The starting design was a 69-residue helical minibinder modelled against an acetyl-CoA sensor of the PanZ family from Halomonas. All structures and binding effects described here were predicted by computation, and none is an experimental result.

Target sequence: MPVTLQHVDQTRWTQDPQARHDLIRIYRDADPACLAPEAAEAFVAEHLRAGNGFACALFNARLLGAVAVTSTADGTWQLSHLCVRAETRGRGVATRLLALVAADARTRAHRRLGVASPTSAEGALYARLGHEVDGDGRVLTGTPEEAP

Starting binder sequence: NSESLQEAFEKVISFIRSNPKEREAAERYRDNQDKMMAFLKPIVESQTGVDDEDDIEMLSINAQMELTQ

The two are predicted to dock like this:
Amino acid sequence: MPVTLQHVDQTRWTQDPQARHDLIRIYRDADPACLAPEAAEAFVAEHLRAGNGFACALFNARLLGAVAVTSTADGTWQLSHLCVRAETRGRGVATRLLALVAADARTRAHRRLGVASPTSAEGALYARLGHEVDGDGRVLTGTPEEAP
Amino acid sequence: NSESLQEAFEKVISFIRSNPKEREAAERYRDNQDKMMAFLKPIVESQTGVDDEDDIEMLSINAQMELTQ
């Protein structure tokens, strides 16, 4: 049973109560130093209201993890706030999600990936996906390895 | 309470792997999401003290991922 990619934009946030619930629940498990649990709903809502989106790991009709995506004028998807529900961690969901996002950016959306201000844990994960660091951040370049 | 949920998860997996009927059922339902969830949710409810509906569903999903990987 594979994890698949589900994009969540403002329309889906508004029209899909399960996705809305899951996305809030995911971000309540974020590192409190980065995002207070009580700020999770506001964070998601503000990001979507600004015209941005989330790339989510979908399994059995539920979202288990997410990464915030901002499109920049130079044709890059900037990734931030990578998070998996606490009880689901350690099962490769974050790695699978990033591999799916990288493949989608390359093959469907024709976008480069960038990472804004990664945490140490995110940095280690992005390194496993085959990236190079440029002056102002990390860019996922070359041939990302996909999880099986 | 992520540690309590991790203990609950381990109880569910241990129960299934220790019981031949349950192991066979898990293998039989490997490719059917609805039947797998209908099999797992009662086990979560009977083998753990977890009573929150969302937690029961997530534990069942985590067990499904573990058993089908």
């Amino acid at each position: 049973m594979p994890v698949t990619l589900q994009h969540v934009d403002q329309t889906r946030w508004t029209q899909d109560p399960q996705a809305r619930h899951d996305l809030i629940r995911i971000y309540r498990d974020a590192d409190p130093a980065c995002l207070a649990p009580e700020a999770a709903e506001a964070f998601v809502a503000e990001h979507l209201r600004a015209g941005n989106g989330f790339a989510c790991a979908l399994f059995n009709a539920r979202l288990l993890g997410a990464v915030a995506v901002t499109s920049t004028a130079d044709g890059t998807w900037q990734l931030s706030h990578l998070c998996v529900r606490a009880e689901t961690r350690g099962r490769g969901v974050a790695t699978r999600l990033l591999a799916l996002v990288a493949a989608d950016a390359r093959t469907r959306a024709h976008r480069r990936l960038g990472v804004a201000s990664p945490t140490s844990a995110e940095g280690a994960l992005y390194a496993r996906l085959g990236h190079e660091v440029d002056g102002d951040g990390r860019v996922l370049t070359g041939t990302p390895e996909e999880a099986p | 309470n992520s540690e309590s949920l991790q203990e609950a998860f381990e109880k569910v997996i241990s129960f299934i792997r220790s019981n031949p009927k349950e192991r066979e059922a898990a293998e039989r339902y490997r490719d059917n999401q609805d039947k797998m969830m209908a099999f797992l949710k009662p086990i979560v409810e009977s083998q753990t003290g977890v009573d929150d509906e969302d937690d029961i569903e997530m534990l069942s999903i985590n067990a499904q991922m573990e058993l089908t990987q």

The binder rested mainly on its fourth helix. At one end, its D54 and E57 met the target's R62, with D54 also reaching H21 and R85. Further along, binder residues M58, I61 and M65 covered a strand surface formed by the target's F59, R62 and L64. The first helix lay against the target loop carrying E87 and R91, and the third reached M1 and N60. Each mutant was built on, and compared with, the best design up to that point, called the reference.

Changing D to N at position 54, in the fourth helix, was predicted to destabilize the complex. The aspartate had formed a hydrogen bond with the target's H21 and salt bridges with R62 and R85. The mutant could not be placed reliably, but asparagine keeps the shape while removing the charge, so lost attraction to the arginines was the likely cause.

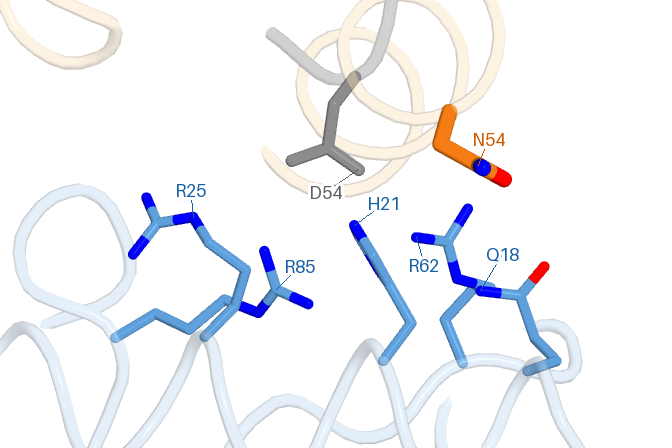
D to N at position 54 near target H21, R25, R62 and R85, with the old side chain gray, the new one orange and target residues blue. These views use one predicted model apiece and draw its polar contacts as dashes; the text counts only contacts that most of the models share.

Replacing N with S at position 62, in the same helix, was expected to enhance affinity. Serine kept the hydrogen bond to the target's E87 backbone and still touched T88, while exchanging a hydrogen bond with T88 for one with R91. The binder's M65 gained contact with target V93, although its E66 lost a salt bridge to R91. A shorter polar side chain may have let the helix settle against the loop. This mutant became the reference.

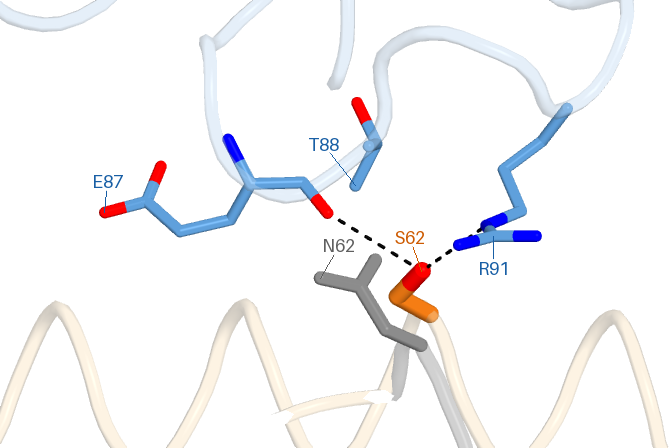
N to S at position 62, beside target E87, T88 and R91.

The mutant with E to P at position 57 was far inferior by the score. The glutamate had made a salt bridge with the target's R62, and no dependable binding pose emerged with proline. Proline lacks a backbone amide hydrogen and probably distorted the main binding helix.

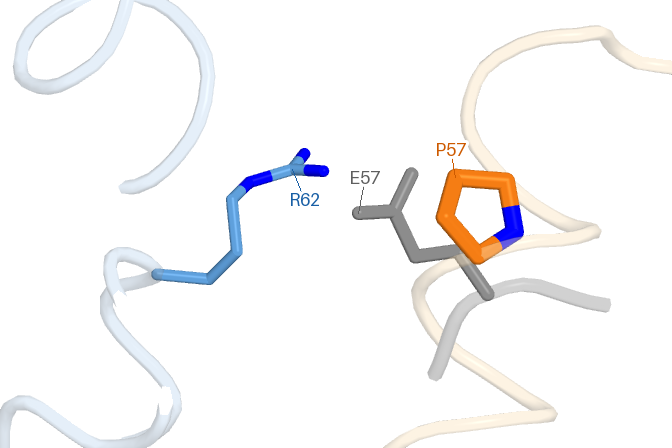
E to P at position 57, with target R62.

M to L at position 58 was predicted to reduce affinity. Methionine had stretched from the fourth helix across the target's R62, L64, R85 and E87. Leucine reached only R85 and E87, and the binder's S62 lost its hydrogen bond to R91. The shorter, branched side chain apparently could not extend to the strand.

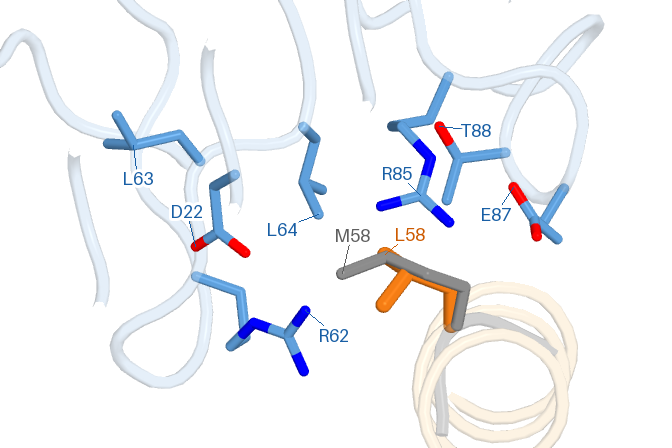
M to L at position 58, among target R62, L64, R85, E87 and T88.

Changing E to Q at position 57 left the score essentially unchanged. The salt bridge to the target's R62 became a hydrogen bond. Charge therefore seemed dispensable here, supporting the idea that proline had harmed the backbone. The reference kept its glutamate.

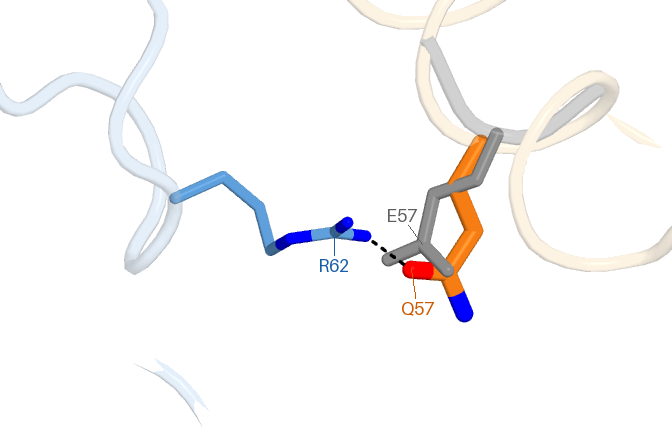
E to Q at position 57, next to target R62.

A large destabilization was predicted for F to E at position 9, in the first helix. Phenylalanine had lain against the target's R91. Glutamate formed a salt bridge with it instead, as did the binder's E66, but S62 lost contact with target T88 and M65 with V93. Exposed ion pairs compete with water, and these may have been poor compensation for a ring covering the arginine.

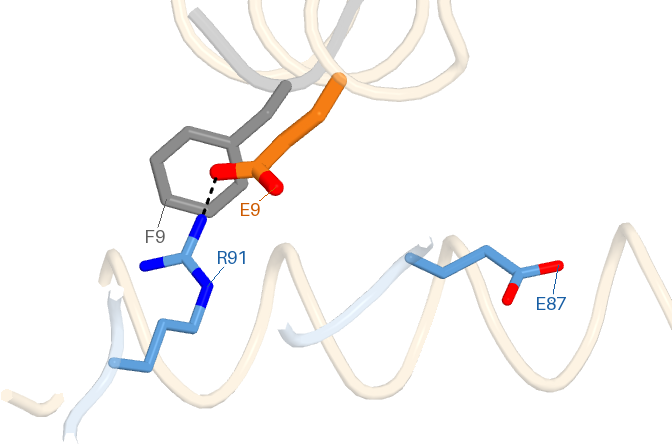
F to E at position 9, with target E87 and R91.

Q to N at position 33, in the third helix, was superior by the score and became the reference. Glutamine had touched the target's N60, whereas asparagine touched both M1 and N60. The binder's M58 also picked up contact with target T88. The shorter amide perhaps fitted this edge of the site more snugly.

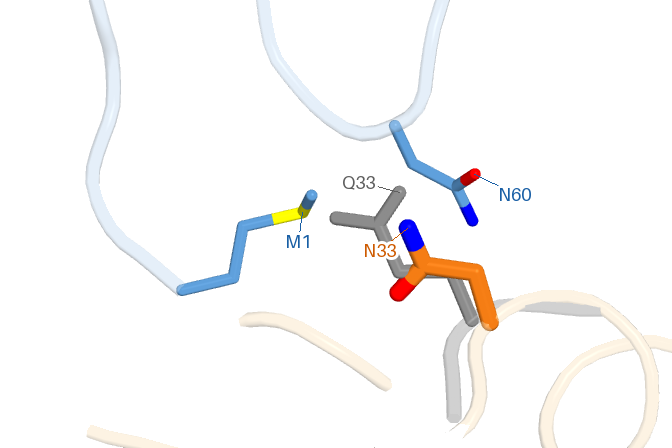
Q to N at position 33, beside target M1 and N60.

On this new reference, F to E at position 9 was again expected to reduce affinity sharply. Packing against the target's R91 once more gave way to a salt bridge, and the binder's S62 gained a backbone hydrogen bond with R91. The added polar contacts did not appear to replace the ring.

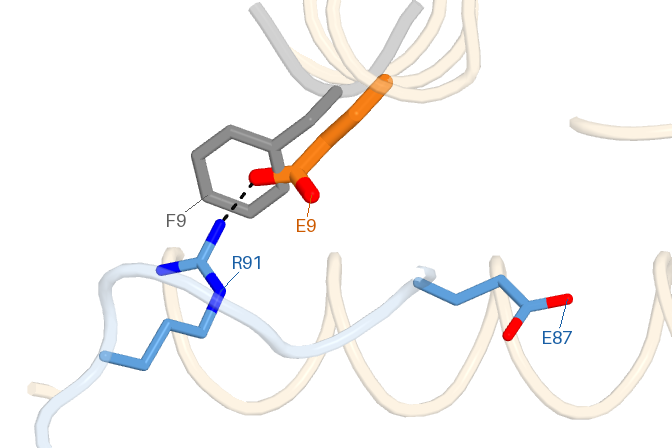
F to E at position 9, near target E87 and R91.

M to L at position 58, also repeated, was predicted to destabilize the complex severely. Leucine retained the target's R85 and E87 but gave up R62, L64 and T88. Methionine had been touching more of the target in this background, which might explain the larger penalty.

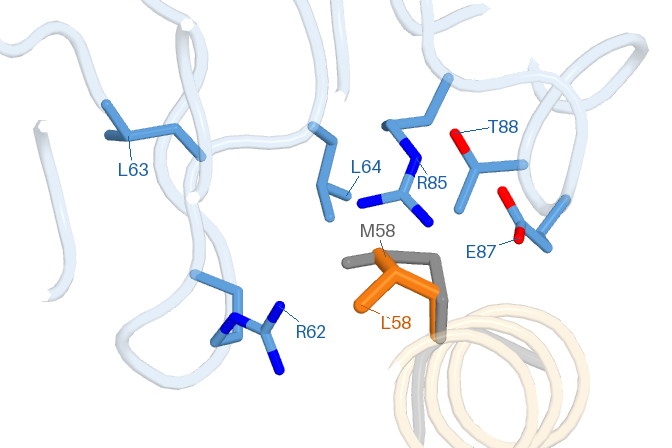
M to L at position 58, with target R62, L64, R85, E87 and T88.

Repeating D to N at position 54 gave a far inferior score. In this reference the aspartate hydrogen-bonded to the target's H21 and paired with R25, R62 and R85, despite the nearby negative charge of D22. Asparagine only grazed H21, and the binder's M58 lost contact with T88. This basic patch seemed to require an anion.

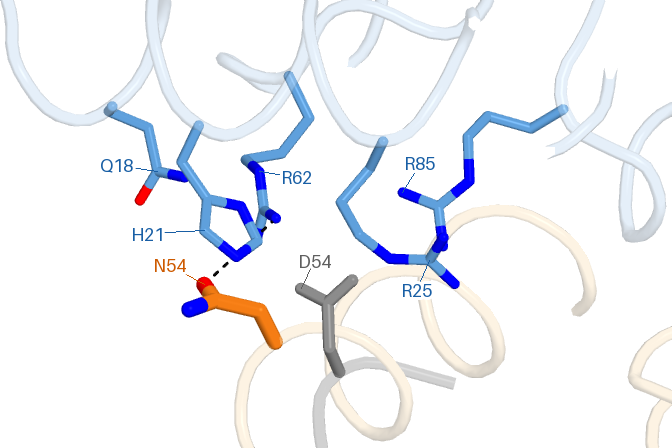
D to N at position 54, facing target H21, R25, R62 and R85.

Changing Q to K at position 64, late in the fourth helix, was expected to cause a large drop in affinity. Glutamine had rested on the target's F59 and hydrogen-bonded to N60. The lysine mutant had no trustworthy pose, so the reason remained uncertain, though a long cation may be a poor substitute for a neutral amide here.

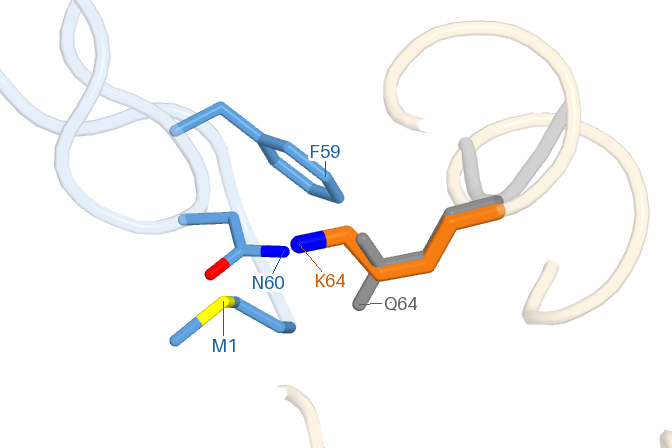
Q to K at position 64 near target M1, F59 and N60, with the mutant overlaid on the earlier design's pose.

A mutant combining Q to E at position 6, D to K at position 55 and Q to K at position 69 was predicted to stabilize the complex. In the first helix, E6 turned a glancing contact with the target's R91 into a salt bridge. In the fourth, D55 had paired with target R25 and R85 but sat near the like-charged E87, and K55 gave up those bridges to lie against E87. Position 69, at the binder's C terminus, had no stable contact before or after. The binder's D54 stopped packing against H21, and M58 against T88. Better charge matching along the target loop was a plausible explanation, but no single mutation could be credited. All three passed into the reference.

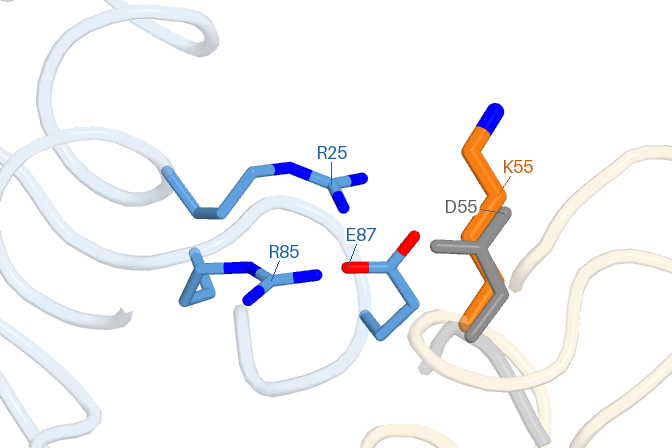
D to K at position 55, with target R25, R85 and E87.

D to E at position 54 made no appreciable difference to predicted affinity and was not kept. Glutamate preserved the hydrogen bond to the target's H21 and the salt bridges to R25, R62 and R85. The binder's L59 gained contact with E87, while M58 lost R62 and L64. Charge appeared to matter more than length at this position.

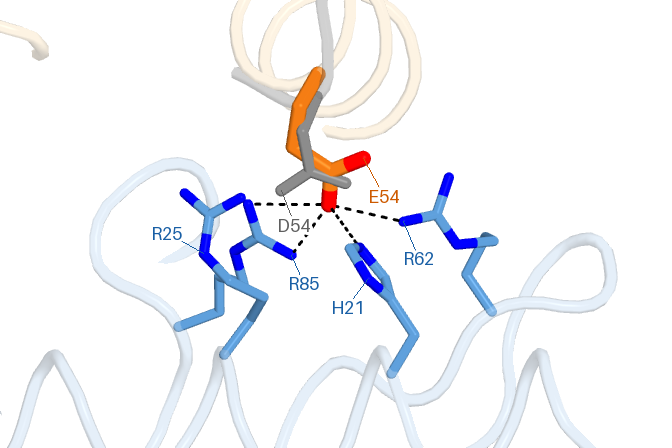
D to E at position 54, among target H21, R25, R62 and R85.

Together, E to R at position 6, D to E at position 54 and S to I at position 62 were predicted to destabilize the complex greatly. The binder adopted a different pose, with none of these residues in steady contact with the target. Since E54 had been tolerated alone, suspicion fell on the other mutations or the combination. In the old pose, R6 would have faced the target's positive R91, and I62 could not have supplied a side-chain hydrogen bond to the E87 backbone.

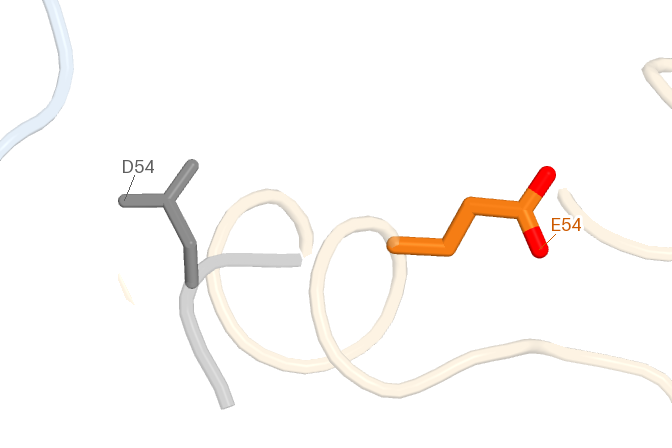
D to E at position 54, with the old binder overlaid on the new pose and no target residue close enough to draw.

The combination of L to A at position 5, E to I at position 57 and S to V at position 62 was inferior by the score. A5, in the first helix, kept the target's E87 but lost A86. I57 scarcely reached R62, and V62 leaned on T88 and R91 without the hydrogen bond to the E87 backbone. The binder's M65 also lost R91 and V93, and L59 replaced K55 against E87. Weaker packing and lost polar contacts could both have contributed.

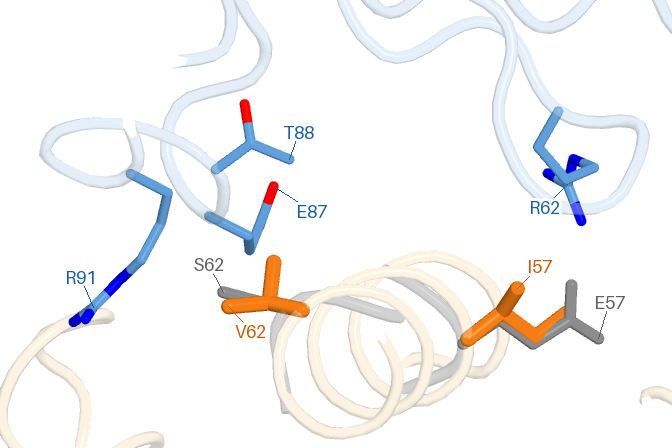
S to V at position 62 and E to I at position 57, with target R62, E87, T88 and R91.

Affinity was expected to fall steeply with D to G at position 52, D to N at position 54 and L to K at position 59. In the reference, the binder's loop residue D52 had only brushed the target's R25, and L59 had only brushed E87. No reliable pose was found for the mutant. Losing the salt bridges of D54 might have sufficed, given the earlier asparagine mutants, but the other mutations were not tested separately.

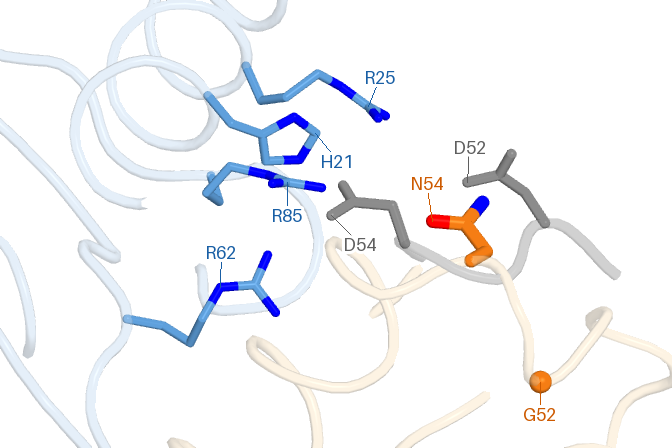
D to N at position 54 and D to G at position 52 near target H21, R25, R62 and R85, with the mutant overlaid on the earlier design's pose.

N to H at position 33, D to A at position 52 and D to E at position 54 were jointly predicted to destabilize the complex. H33 kept a hydrogen bond to the target's N60 and touched M1. A52 made no lasting contact, and E54 bridged to R62 and R85 but no longer to R25. The binder's K55 lost E87, and M58 lost R62 and L64. Weaker engagement of R25 was one possible cause, although the mutations' effects could not be separated.

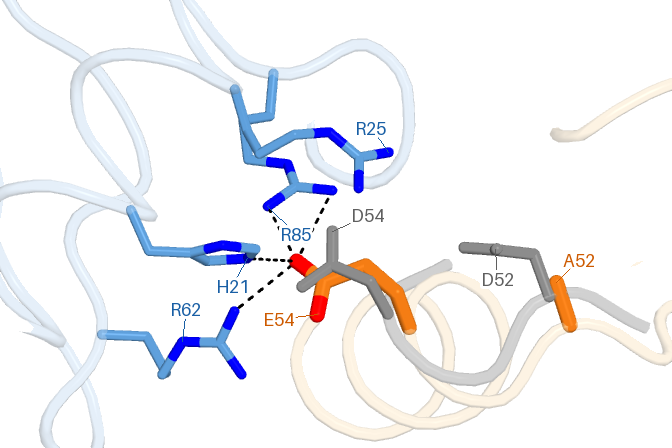
D to E at position 54 and D to A at position 52, with target H21, R25, R62 and R85.

F to H at position 9 scored about level with the reference and was not carried forward. Histidine still lay against the target's R91 and added a hydrogen bond, while the binder's L59 took over from K55 against E87. Set beside the glutamate mutants, this suggested that a flat ring was the useful feature.

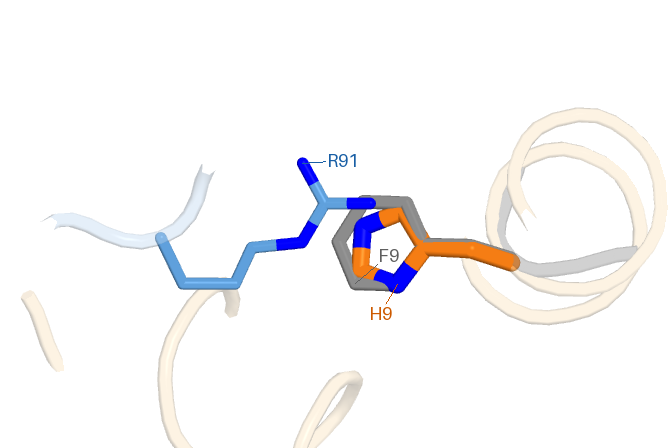
F to H at position 9, beside target R91.

Replacing Q with H at position 64 was expected to reduce affinity. Histidine stayed against the target's F59 but lost the hydrogen bond to N60, and the binder's L59 gained contact with E87. The rigid ring probably could not position a polar group as the glutamine amide had.

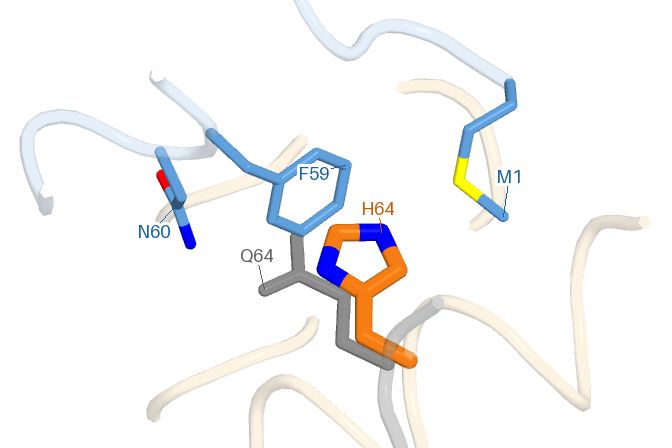
Q to H at position 64, near target M1, F59 and N60.

The best design overall was the reference carrying Q to E at position 6, Q to N at position 33, D to K at position 55, N to S at position 62 and Q to K at position 69. It was far superior to the start by the score, and its interface was predicted with confidence.

Final binder sequence: NSESLEEAFEKVISFIRSNPKEREAAERYRDNNDKMMAFLKPIVESQTGVDDEDKIEMLSISAQMELTK

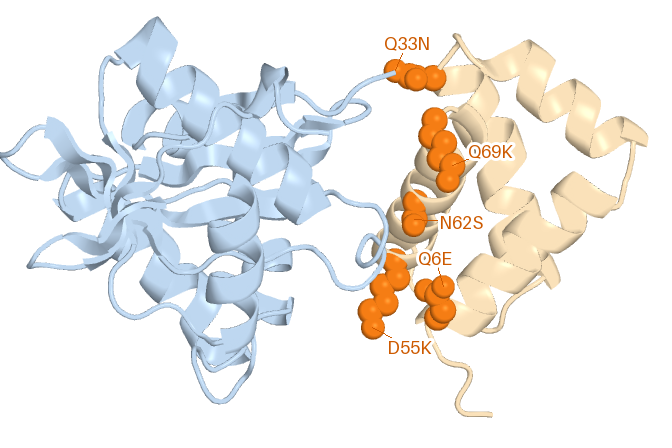
The whole final complex, with the target pale blue, the binder pale orange and side chains that differ from the start shown as orange spheres.

For this target, the predictions favored an unbroken helix with an acidic residue, D or E, at binder position 54, facing the target's H21, R25, R62 and R85. They favored a long, flexible methionine at position 58 to reach the strand, where the binder's I61 and M65, never varied, covered the target's F59 and L64. Position 57 accepted E or Q against target R62. At the edges, the preferred residues were a small polar serine at position 62 against the target's E87 and T88, glutamine at 64 and asparagine at 33 beside N60, and a ring, F or H, at 9 against R91. The binder's E6 near R91 and K55 near E87 were favored only as part of a combination with K69.

The predictions argued against asparagine at binder position 54, proline at 57, leucine at 58, glutamate at 9, and lysine or histidine at 64. Branched hydrophobic residues at 62 also looked unpromising, though they were tried only alongside other mutations.